# Mutating a minibinder against Roundabout guidance receptor 2

The target was Roundabout guidance receptor 2: MTPLMFTLLLLFGFLCIRTDGSRLRQEDFPPRIVEHPSDVIVSKGEPTTLNCKAEGRPTPTIEWYKDGERVETDKDDPRSHRMLLPSGSLFFLRIVHGRRSKPDEGTYVCVARNYLGEAVSRNASLEVACKCL

The starting binder: DEKLLLKLLIILIFIQIMLLKQHKMQQFLQKVKKKMKKEDKEDEKNKKITKKERKRLRRLKKQAFQRIKKEFKKMMMKMMIKFIIIIAAA

Folding the sequences together gives this model.
Amino acid sequence: MTPLMFTLLLLFGFLCIRTDGSRLRQEDFPPRIVEHPSDVIVSKGEPTTLNCKAEGRPTPTIEWYKDGERVETDKDDPRSHRMLLPSGSLFFLRIVHGRRSKPDEGTYVCVARNYLGEAVSRNASLEVACKCL
Amino acid sequence: DEKLLLKLLIILIFIQIMLLKQHKMQQFLQKVKKKMKKEDKEDEKNKKITKKERKRLRRLKKQAFQRIKKEFKKMMMKMMIKFIIIIAAA
């Protein structure tokens, strides 16, 4: 973000300083999914993203599950080809797909959690387009 | 007055939170860019990948990176707008 945005924030904050402080308090609420992942077909080695956006207070944590198992991301192993974006979306740096191992192909859900509850997204399939056959 | 000082403090805290989130998101973007550059170097050494395919993959990664940057800017703007509405709301 630019210094201009910081300056505008300060100016707007100064103008709003007469606002009653009690109105800044917002109640916590459980997570809900506002953007669900969609089915995707990609080629081996291509980057792709499964979208997931959740709202909640406190801001929920996002975890992804593939076929019922927790998906390993850069939060677990910095060398992972899967990265959890700040939005909660799952970014694949490159899709991994081989004859013996198809680690990225499957059915995905994102799960948003805070202390008030959890929300589970719609299923989204990730299919790898095959050039063989 | 006490209420005025409280409101100023809340605004200053929010600005600090926004600056911290901006810094963390820039670090994340640098991490993504570093990983994409590492992959490009590995693809250059891989004789099984044609030069044409390397260019295509690099273009796709660049597009993905720009989409991630746009998403970050949108998230920061949404947070700022929500705070301004709360502060200004009656």

All structures and effects on binding described here were computed by a predictive model, not measured in a laboratory.

## The rim of the interface

Round 1 changed the binder's isoleucine 10 to leucine, glutamate 42 to alanine, methionine 75 to glutamate and isoleucine 84 to alanine. Ile10 had touched target Leu24, and Met75 target Ser87. Predicted binding was essentially unchanged, so the starting design remained the parent, the basis for further mutations. Both contacts vanished, suggesting neither was essential.

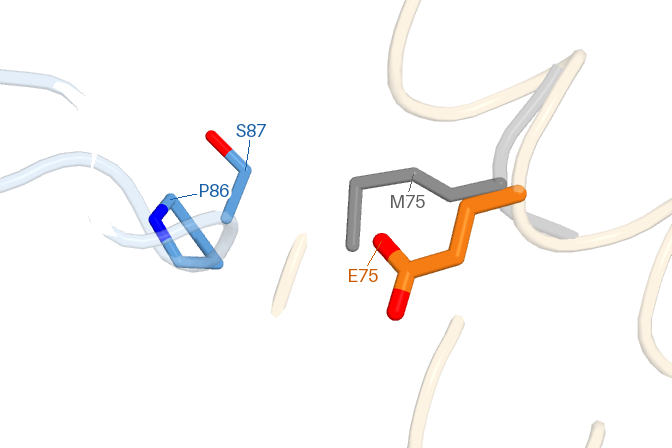
Methionine 75 to glutamate near target Pro86 and Ser87, with the old side chain gray, the new orange and target residues blue. The close-ups each come from a single predicted structure, whose polar contacts are dashed; the text follows the consensus of the predictions, so the two can differ.

Round 2 tried leucine 60 to tyrosine, methionine 75 to glutamine, isoleucine 84 to leucine and isoleucine 87 to alanine. Leu60 had rested against target Glu46 and Pro47. The calculation strongly disfavored the set. The binder shifted, but Tyr60 kept both partners, so the contacts offered little explanation.

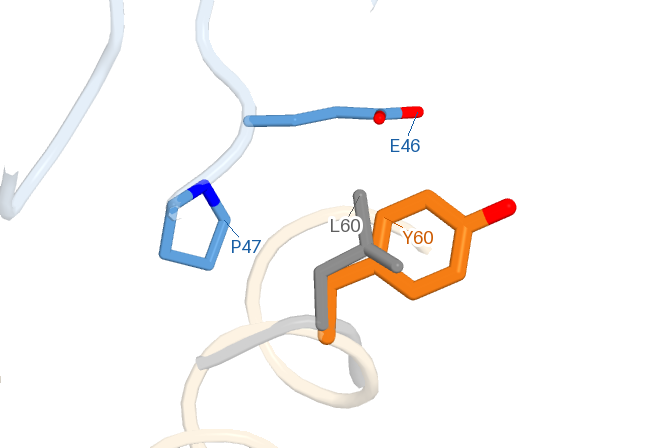
Leucine 60 to tyrosine beside target Glu46 and Pro47.

Round 3 combined methionine 25 to histidine, aspartate 43 to threonine, glutamate 71 to arginine and isoleucine 86 to valine. Met25 had touched target Pro86, while Glu71 had salt-bridged target Lys53 and hydrogen-bonded target Ser87. Predicted binding diminished sharply. His25 lost contact, and Arg71 turned to target Glu35 and Asn51, perhaps repelled by the positive lysine.

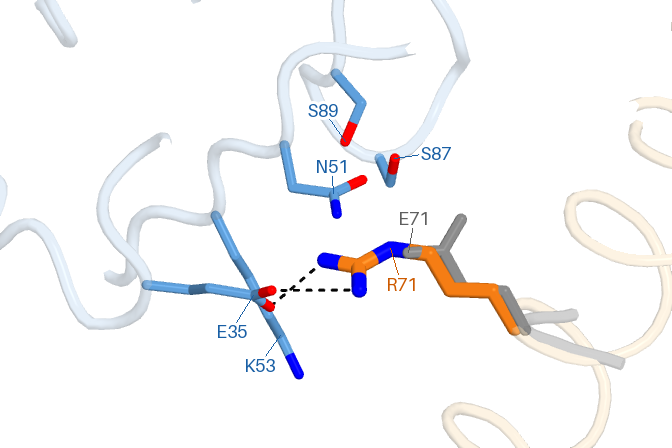
Glutamate 71 to arginine near target Glu35, Asn51 and Lys53.

Round 4 changed lysine 31 to methionine, glutamate 39 to arginine and leucine 57 to phenylalanine. Lys31 and Glu39 had formed salt bridges with target Asp74 and Arg94 respectively, and Leu57 had touched target Glu46. By the model, binding became far less likely. The binder could not be placed reliably, possibly because both charge pairs were removed and one arginine would face another.

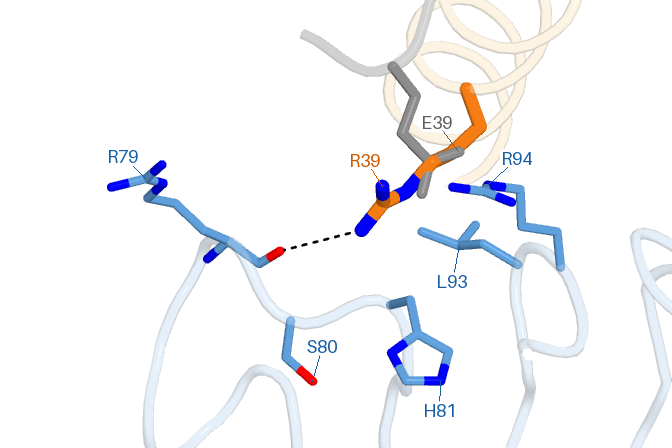
Glutamate 39 to arginine near target Leu93 and Arg94.

## The target's N-terminal stretch and loops

Round 5 introduced leucine 4 to isoleucine, isoleucine 15 to methionine, glutamine 22 to phenylalanine and methionine 25 to tyrosine. Only Met25 had held a steady contact, with target Pro86. The prediction hardly moved. Tyr25 kept that contact and the others reached the target's N-terminal stretch, apparently to no benefit.

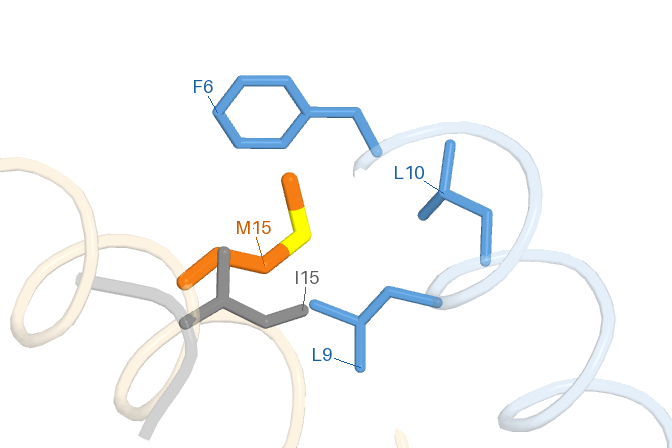
Isoleucine 15 to methionine with target Phe6, Leu9 and Leu10.

Round 6 changed lysine 35 to arginine, glutamate 39 to glutamine, lysine 61 to arginine and glutamate 71 to aspartate. Lys35 had hydrogen-bonded the target backbone at Pro78 and Ser80, Lys61 had touched target Pro47, and the glutamates had paired with target Arg94 and Lys53. The set was predicted to boost binding and became the parent.

Arg35 added a bond to the backbone of target Arg79, and Arg61 bonded the backbone of target Gly45 and Leu93. Gln39 hydrogen-bonded target Arg94, while Asp71 only grazed target Lys53. Arginine can donate hydrogen bonds to several carbonyls at once, which may suit these loops, although no mutation could be credited alone.

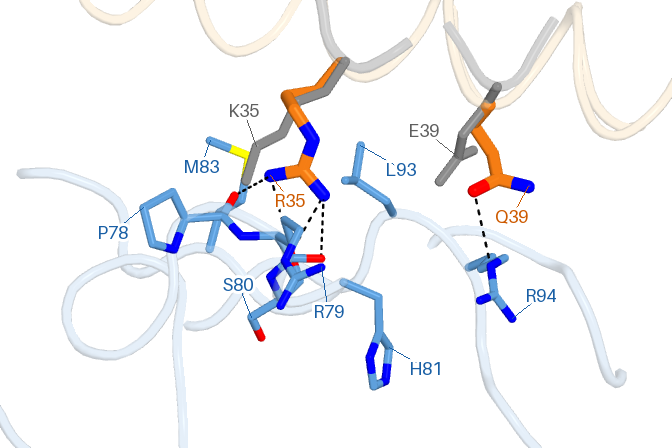
Lysine 35 to arginine and glutamate 39 to glutamine near target Pro78, Arg79, Ser80 and Arg94.

## The binder's ends

Round 7 tried leucine 4 to glutamate, isoleucine 15 to leucine and alanine 90 to lysine. Ala90 had brushed target Leu24, and the others had lacked steady partners. The calculation showed no preference. The binder shifted, and none of the new residues held a contact, which probably made the charges tolerable.

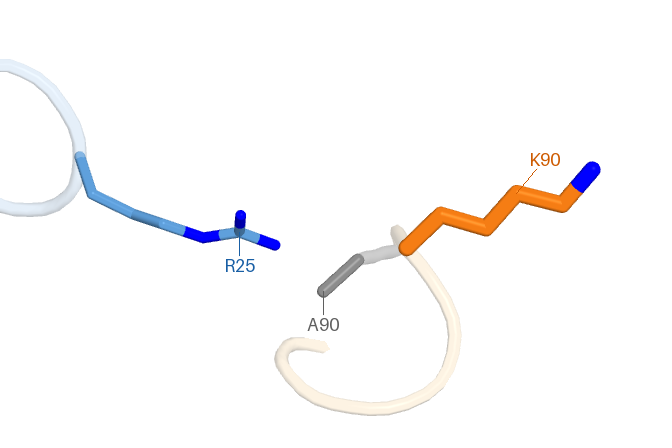
Alanine 90 to lysine near target Arg25.

Round 8 changed leucine 4 to lysine, leucine 8 to valine and phenylalanine 83 to threonine, all positions without lasting contacts. Modelled binding stayed level. The replacements also lay off the target, the likely reason.

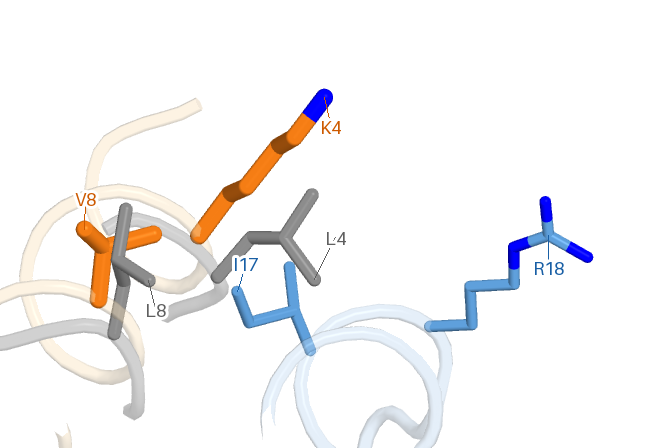
Leucine 4 to lysine and leucine 8 to valine near target Ile17 and Arg18.

## The face of the second helix

Round 9 combined isoleucine 10 to lysine, isoleucine 68 to lysine and methionine 75 to threonine. Ile68 had sat against target Leu85 and Phe91, and Met75 against target Pro86 and Ser87. The mutations were predicted to diminish binding greatly. No dependable arrangement emerged, plausibly because burying a charge against leucine and phenylalanine is costly.

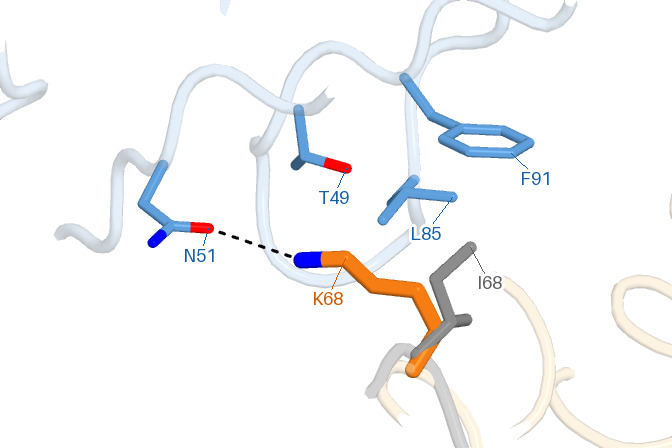
Isoleucine 68 to lysine near target Leu85 and Phe91.

Round 10 changed leucine 4 to methionine, glutamate 53 to leucine and leucine 60 to glutamate. Glu53 had salt-bridged target Lys131, and Leu60 had covered target Glu46 and Pro47. The calculation disfavored this variant. The bridge disappeared and Glu60 sat beside the likewise negative target Glu46, either of which could have contributed.

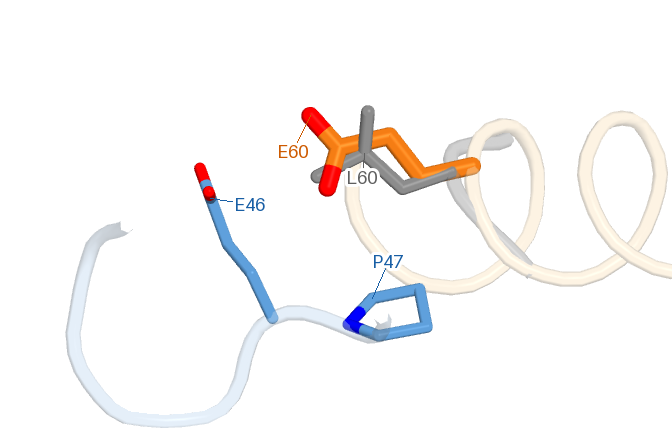
Leucine 60 to glutamate beside target Glu46 and Pro47.

Round 11 introduced methionine 36 to valine, arginine 61 to tryptophan, alanine 64 to tryptophan and methionine 75 to serine. Met36 and Ala64 had touched target Phe91, and Arg61 had bonded the target backbone. The model judged binding much less likely. Both tryptophans found contacts, but the binder shifted, parting Ile68 from target Phe91 and breaking Gln39's bond to target Arg94. Their bulk may have crowded the interface.

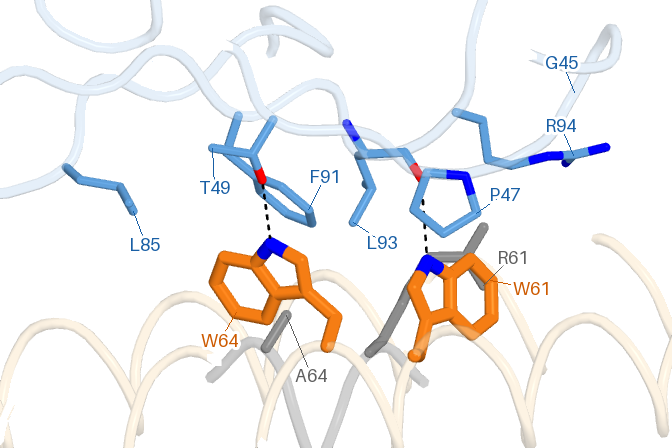
Arginine 61 to tryptophan and alanine 64 to tryptophan near target Pro47, Leu85, Phe91 and Leu93.

## Around target Met83 and Phe91

Round 12 changed valine 32 to leucine, lysine 34 to arginine and phenylalanine 72 to isoleucine. Val32 had touched target Met83, and Phe72 target Pro86. The calculation favored the trio, which was carried into a new parent. Leu32 spanned target Met83 and Phe91, Ile72 kept its predecessor's contact, and Arg34 had no steady partner. The longer leucine may have filled a hydrophobic gap, though it was never tested alone.

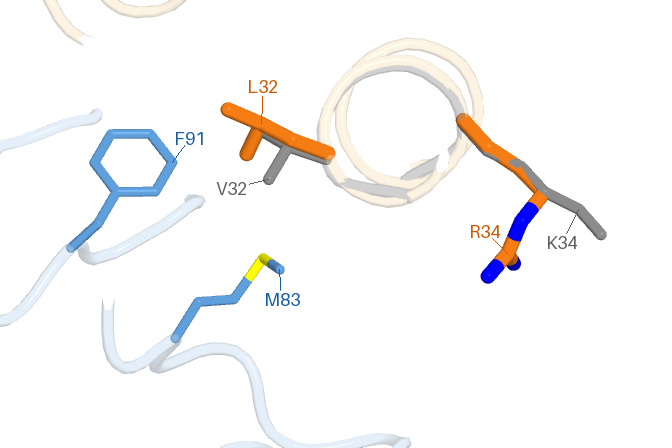
Valine 32 to leucine and lysine 34 to arginine, with target Met83 and Phe91.

Round 13 tried isoleucine 13 to valine, glutamine 16 to histidine, arginine 35 to asparagine and methionine 36 to isoleucine. Arg35 had bonded target Pro78 and Ser80, and Met36 had touched target Phe91. Predicted binding matched the parent's. In a shifted complex, Asn35 lost those bonds but still lay against target Met83 and Leu93, while Val13 met target Phe12. The bonds were perhaps dispensable, or their loss was offset.

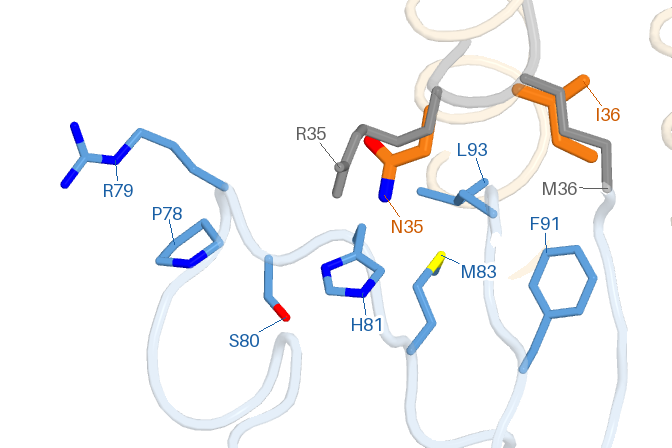
Arginine 35 to asparagine and methionine 36 to isoleucine near target Met83, Phe91 and Leu93.

## The periphery

Round 14 changed isoleucine 10 to leucine, glutamate 42 to alanine and alanine 90 to valine. Glu42 had grazed target Arg94, and the others had lacked steady contacts. Binding was about equally likely, by the model. The binder moved and Leu10 met target Leu24, seemingly a minor contact.

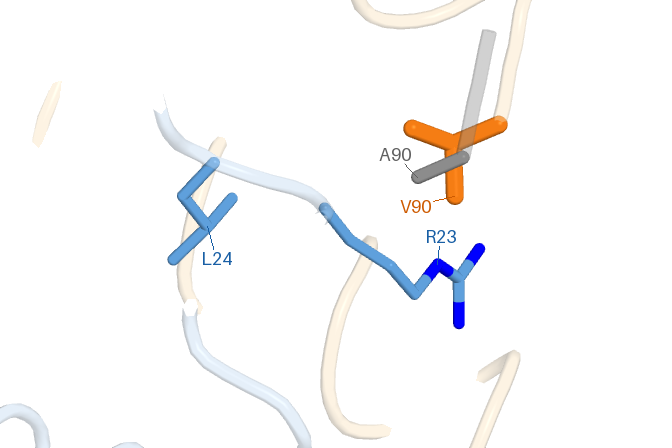
Alanine 90 to valine near target Arg23 and Leu24.

Round 15 combined isoleucine 10 to leucine, glutamine 16 to lysine and lysine 74 to asparagine, at positions with no regular partners. The calculation was indifferent, presumably because the new residues found none either.

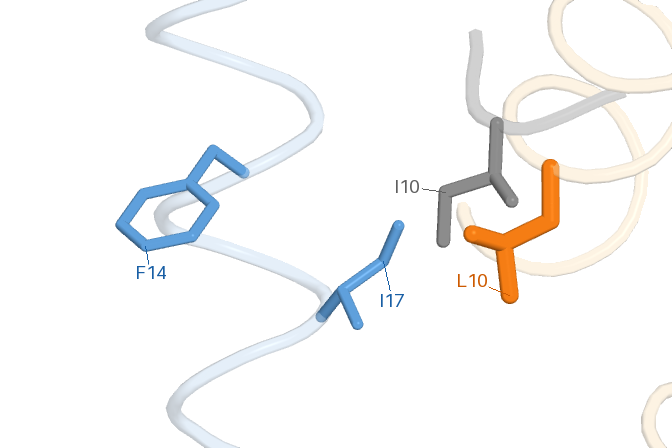
Isoleucine 10 to leucine near target Phe14 and Ile17.

Round 16 introduced methionine 25 to histidine, arginine 54 to alanine and isoleucine 84 to alanine. Only Met25 had engaged the target, at Pro86. Expected binding held steady. His25 preserved that contact, suggesting a tolerant position, and Ala84 reached target Phe12.

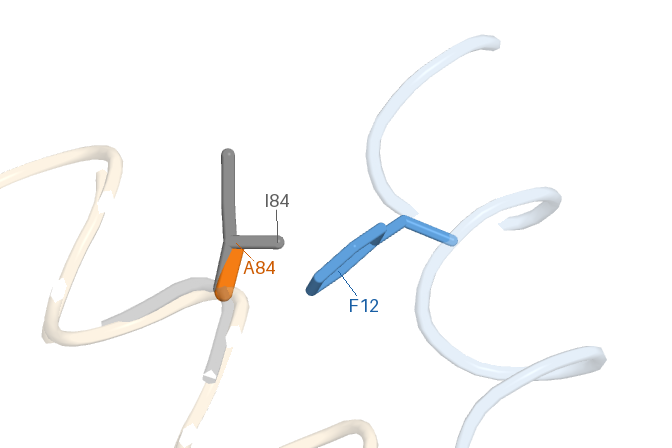
Isoleucine 84 to alanine beside target Phe12.

## Along both helices

Round 17 changed lysine 31 to leucine, arginine 35 to proline, leucine 57 to isoleucine and alanine 89 to glutamate. Lys31 had paired with target Asp74, Arg35 had bonded the target backbone, and Leu57 had touched target Glu46. This was predicted to diminish binding. Leu31 lost contact and the others only skimmed the target. Lost polar bonds and proline's tendency to break helices were plausible causes.

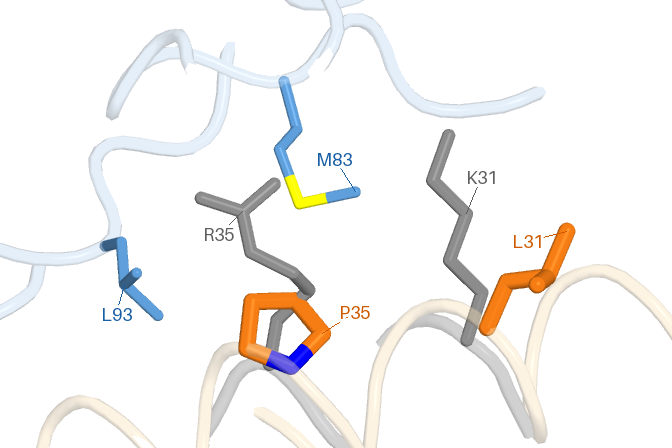
Arginine 35 to proline and lysine 31 to leucine near target Met83 and Leu93.

Round 18 tried isoleucine 10 to leucine, methionine 25 to histidine and glutamate 42 to alanine. Their only firm contact had been Met25's with target Pro86. The model saw little difference. Despite a shift, His25 kept that partner and Leu10 met target Phe12, again suggesting permissive positions.

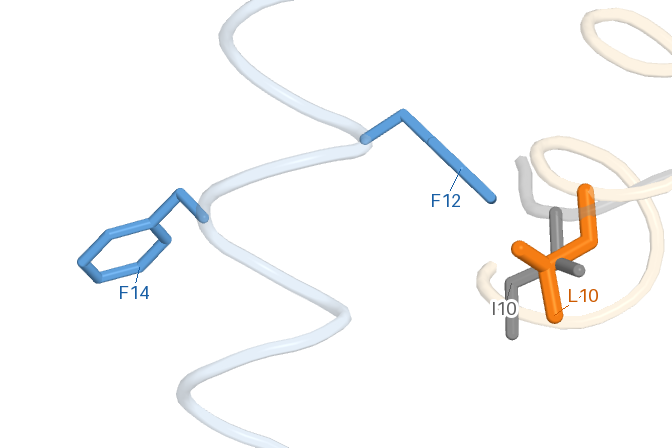
Isoleucine 10 to leucine near target Phe12 and Phe14.

Round 19 changed arginine 35 to lysine, leucine 57 to lysine and isoleucine 68 to proline. Arg35 had bonded target Pro78 and Ser80, Leu57 had touched target Glu46, and Ile68 target Leu85 and Phe91. The calculation heavily disfavored the result. The binder shifted, Lys35 lost target Ser80 and Pro68 lost target Phe91. Proline may have distorted the second helix at its hydrophobic contact.

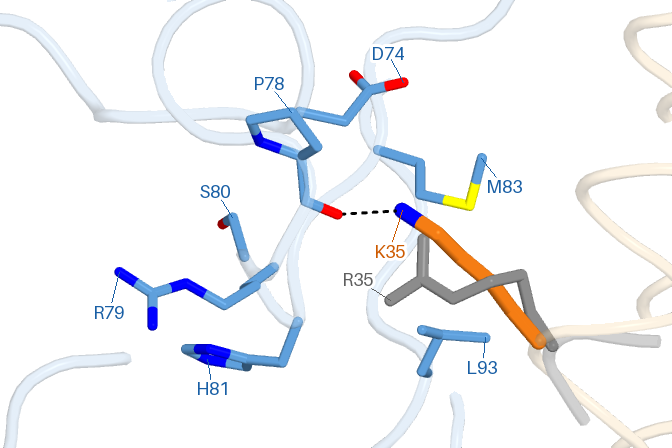
Arginine 35 to lysine near target Pro78, Ser80, Met83 and Leu93.

## The whole interface

The best design by prediction came from round 12 and also carried the mutations of round 6: DEKLLLKLLIILIFIQIMLLKQHKMQQFLQKLKRRMKKQDKEDEKNKKITKKERKRLRRLRKQAFQRIKKDIKKMMMKMMIKFIIIIAAA

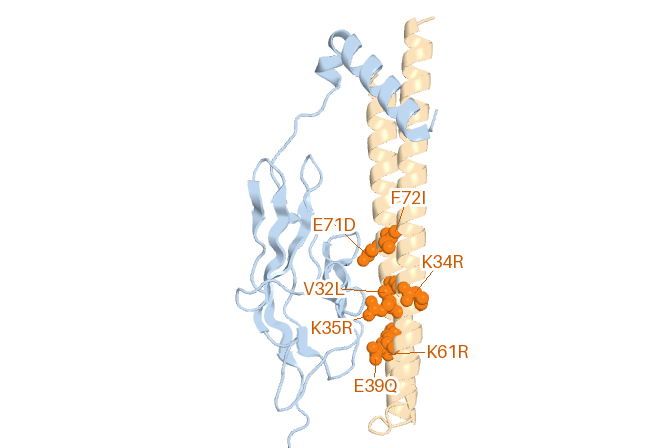
The final complex, with the target pale blue, the binder pale orange and side chains that differ from the start as orange spheres.

The predictions favored a nonpolar face over target Met83, Leu85, Pro86 and Phe91. In the confidently modelled final interface, binder Phe28, Leu32, Met36, a small Ala64, Ile68 and Ile72 supplied it, flanked by the more tolerant Met25 and Met75. Binder Leu57 and Leu60 covered the target's Glu46 and Pro47 loop.

Around that face, the model favored long polar side chains: binder Arg35 and Arg61 for the target's loop backbones, Lys31 for target Asp74 and Gln39 for target Arg94, although asparagine was tolerated at position 35. Extra contacts with the target's N-terminal stretch brought no predicted gain.

Disfavored binders included those with proline at 35 or 68, lysine at 68, tyrosine at 60, tryptophans at 61 and 64, or a charge at 39, 60 or 71 matching that of its target neighbor. Because mutations always came in groups, these remained inferred features to avoid.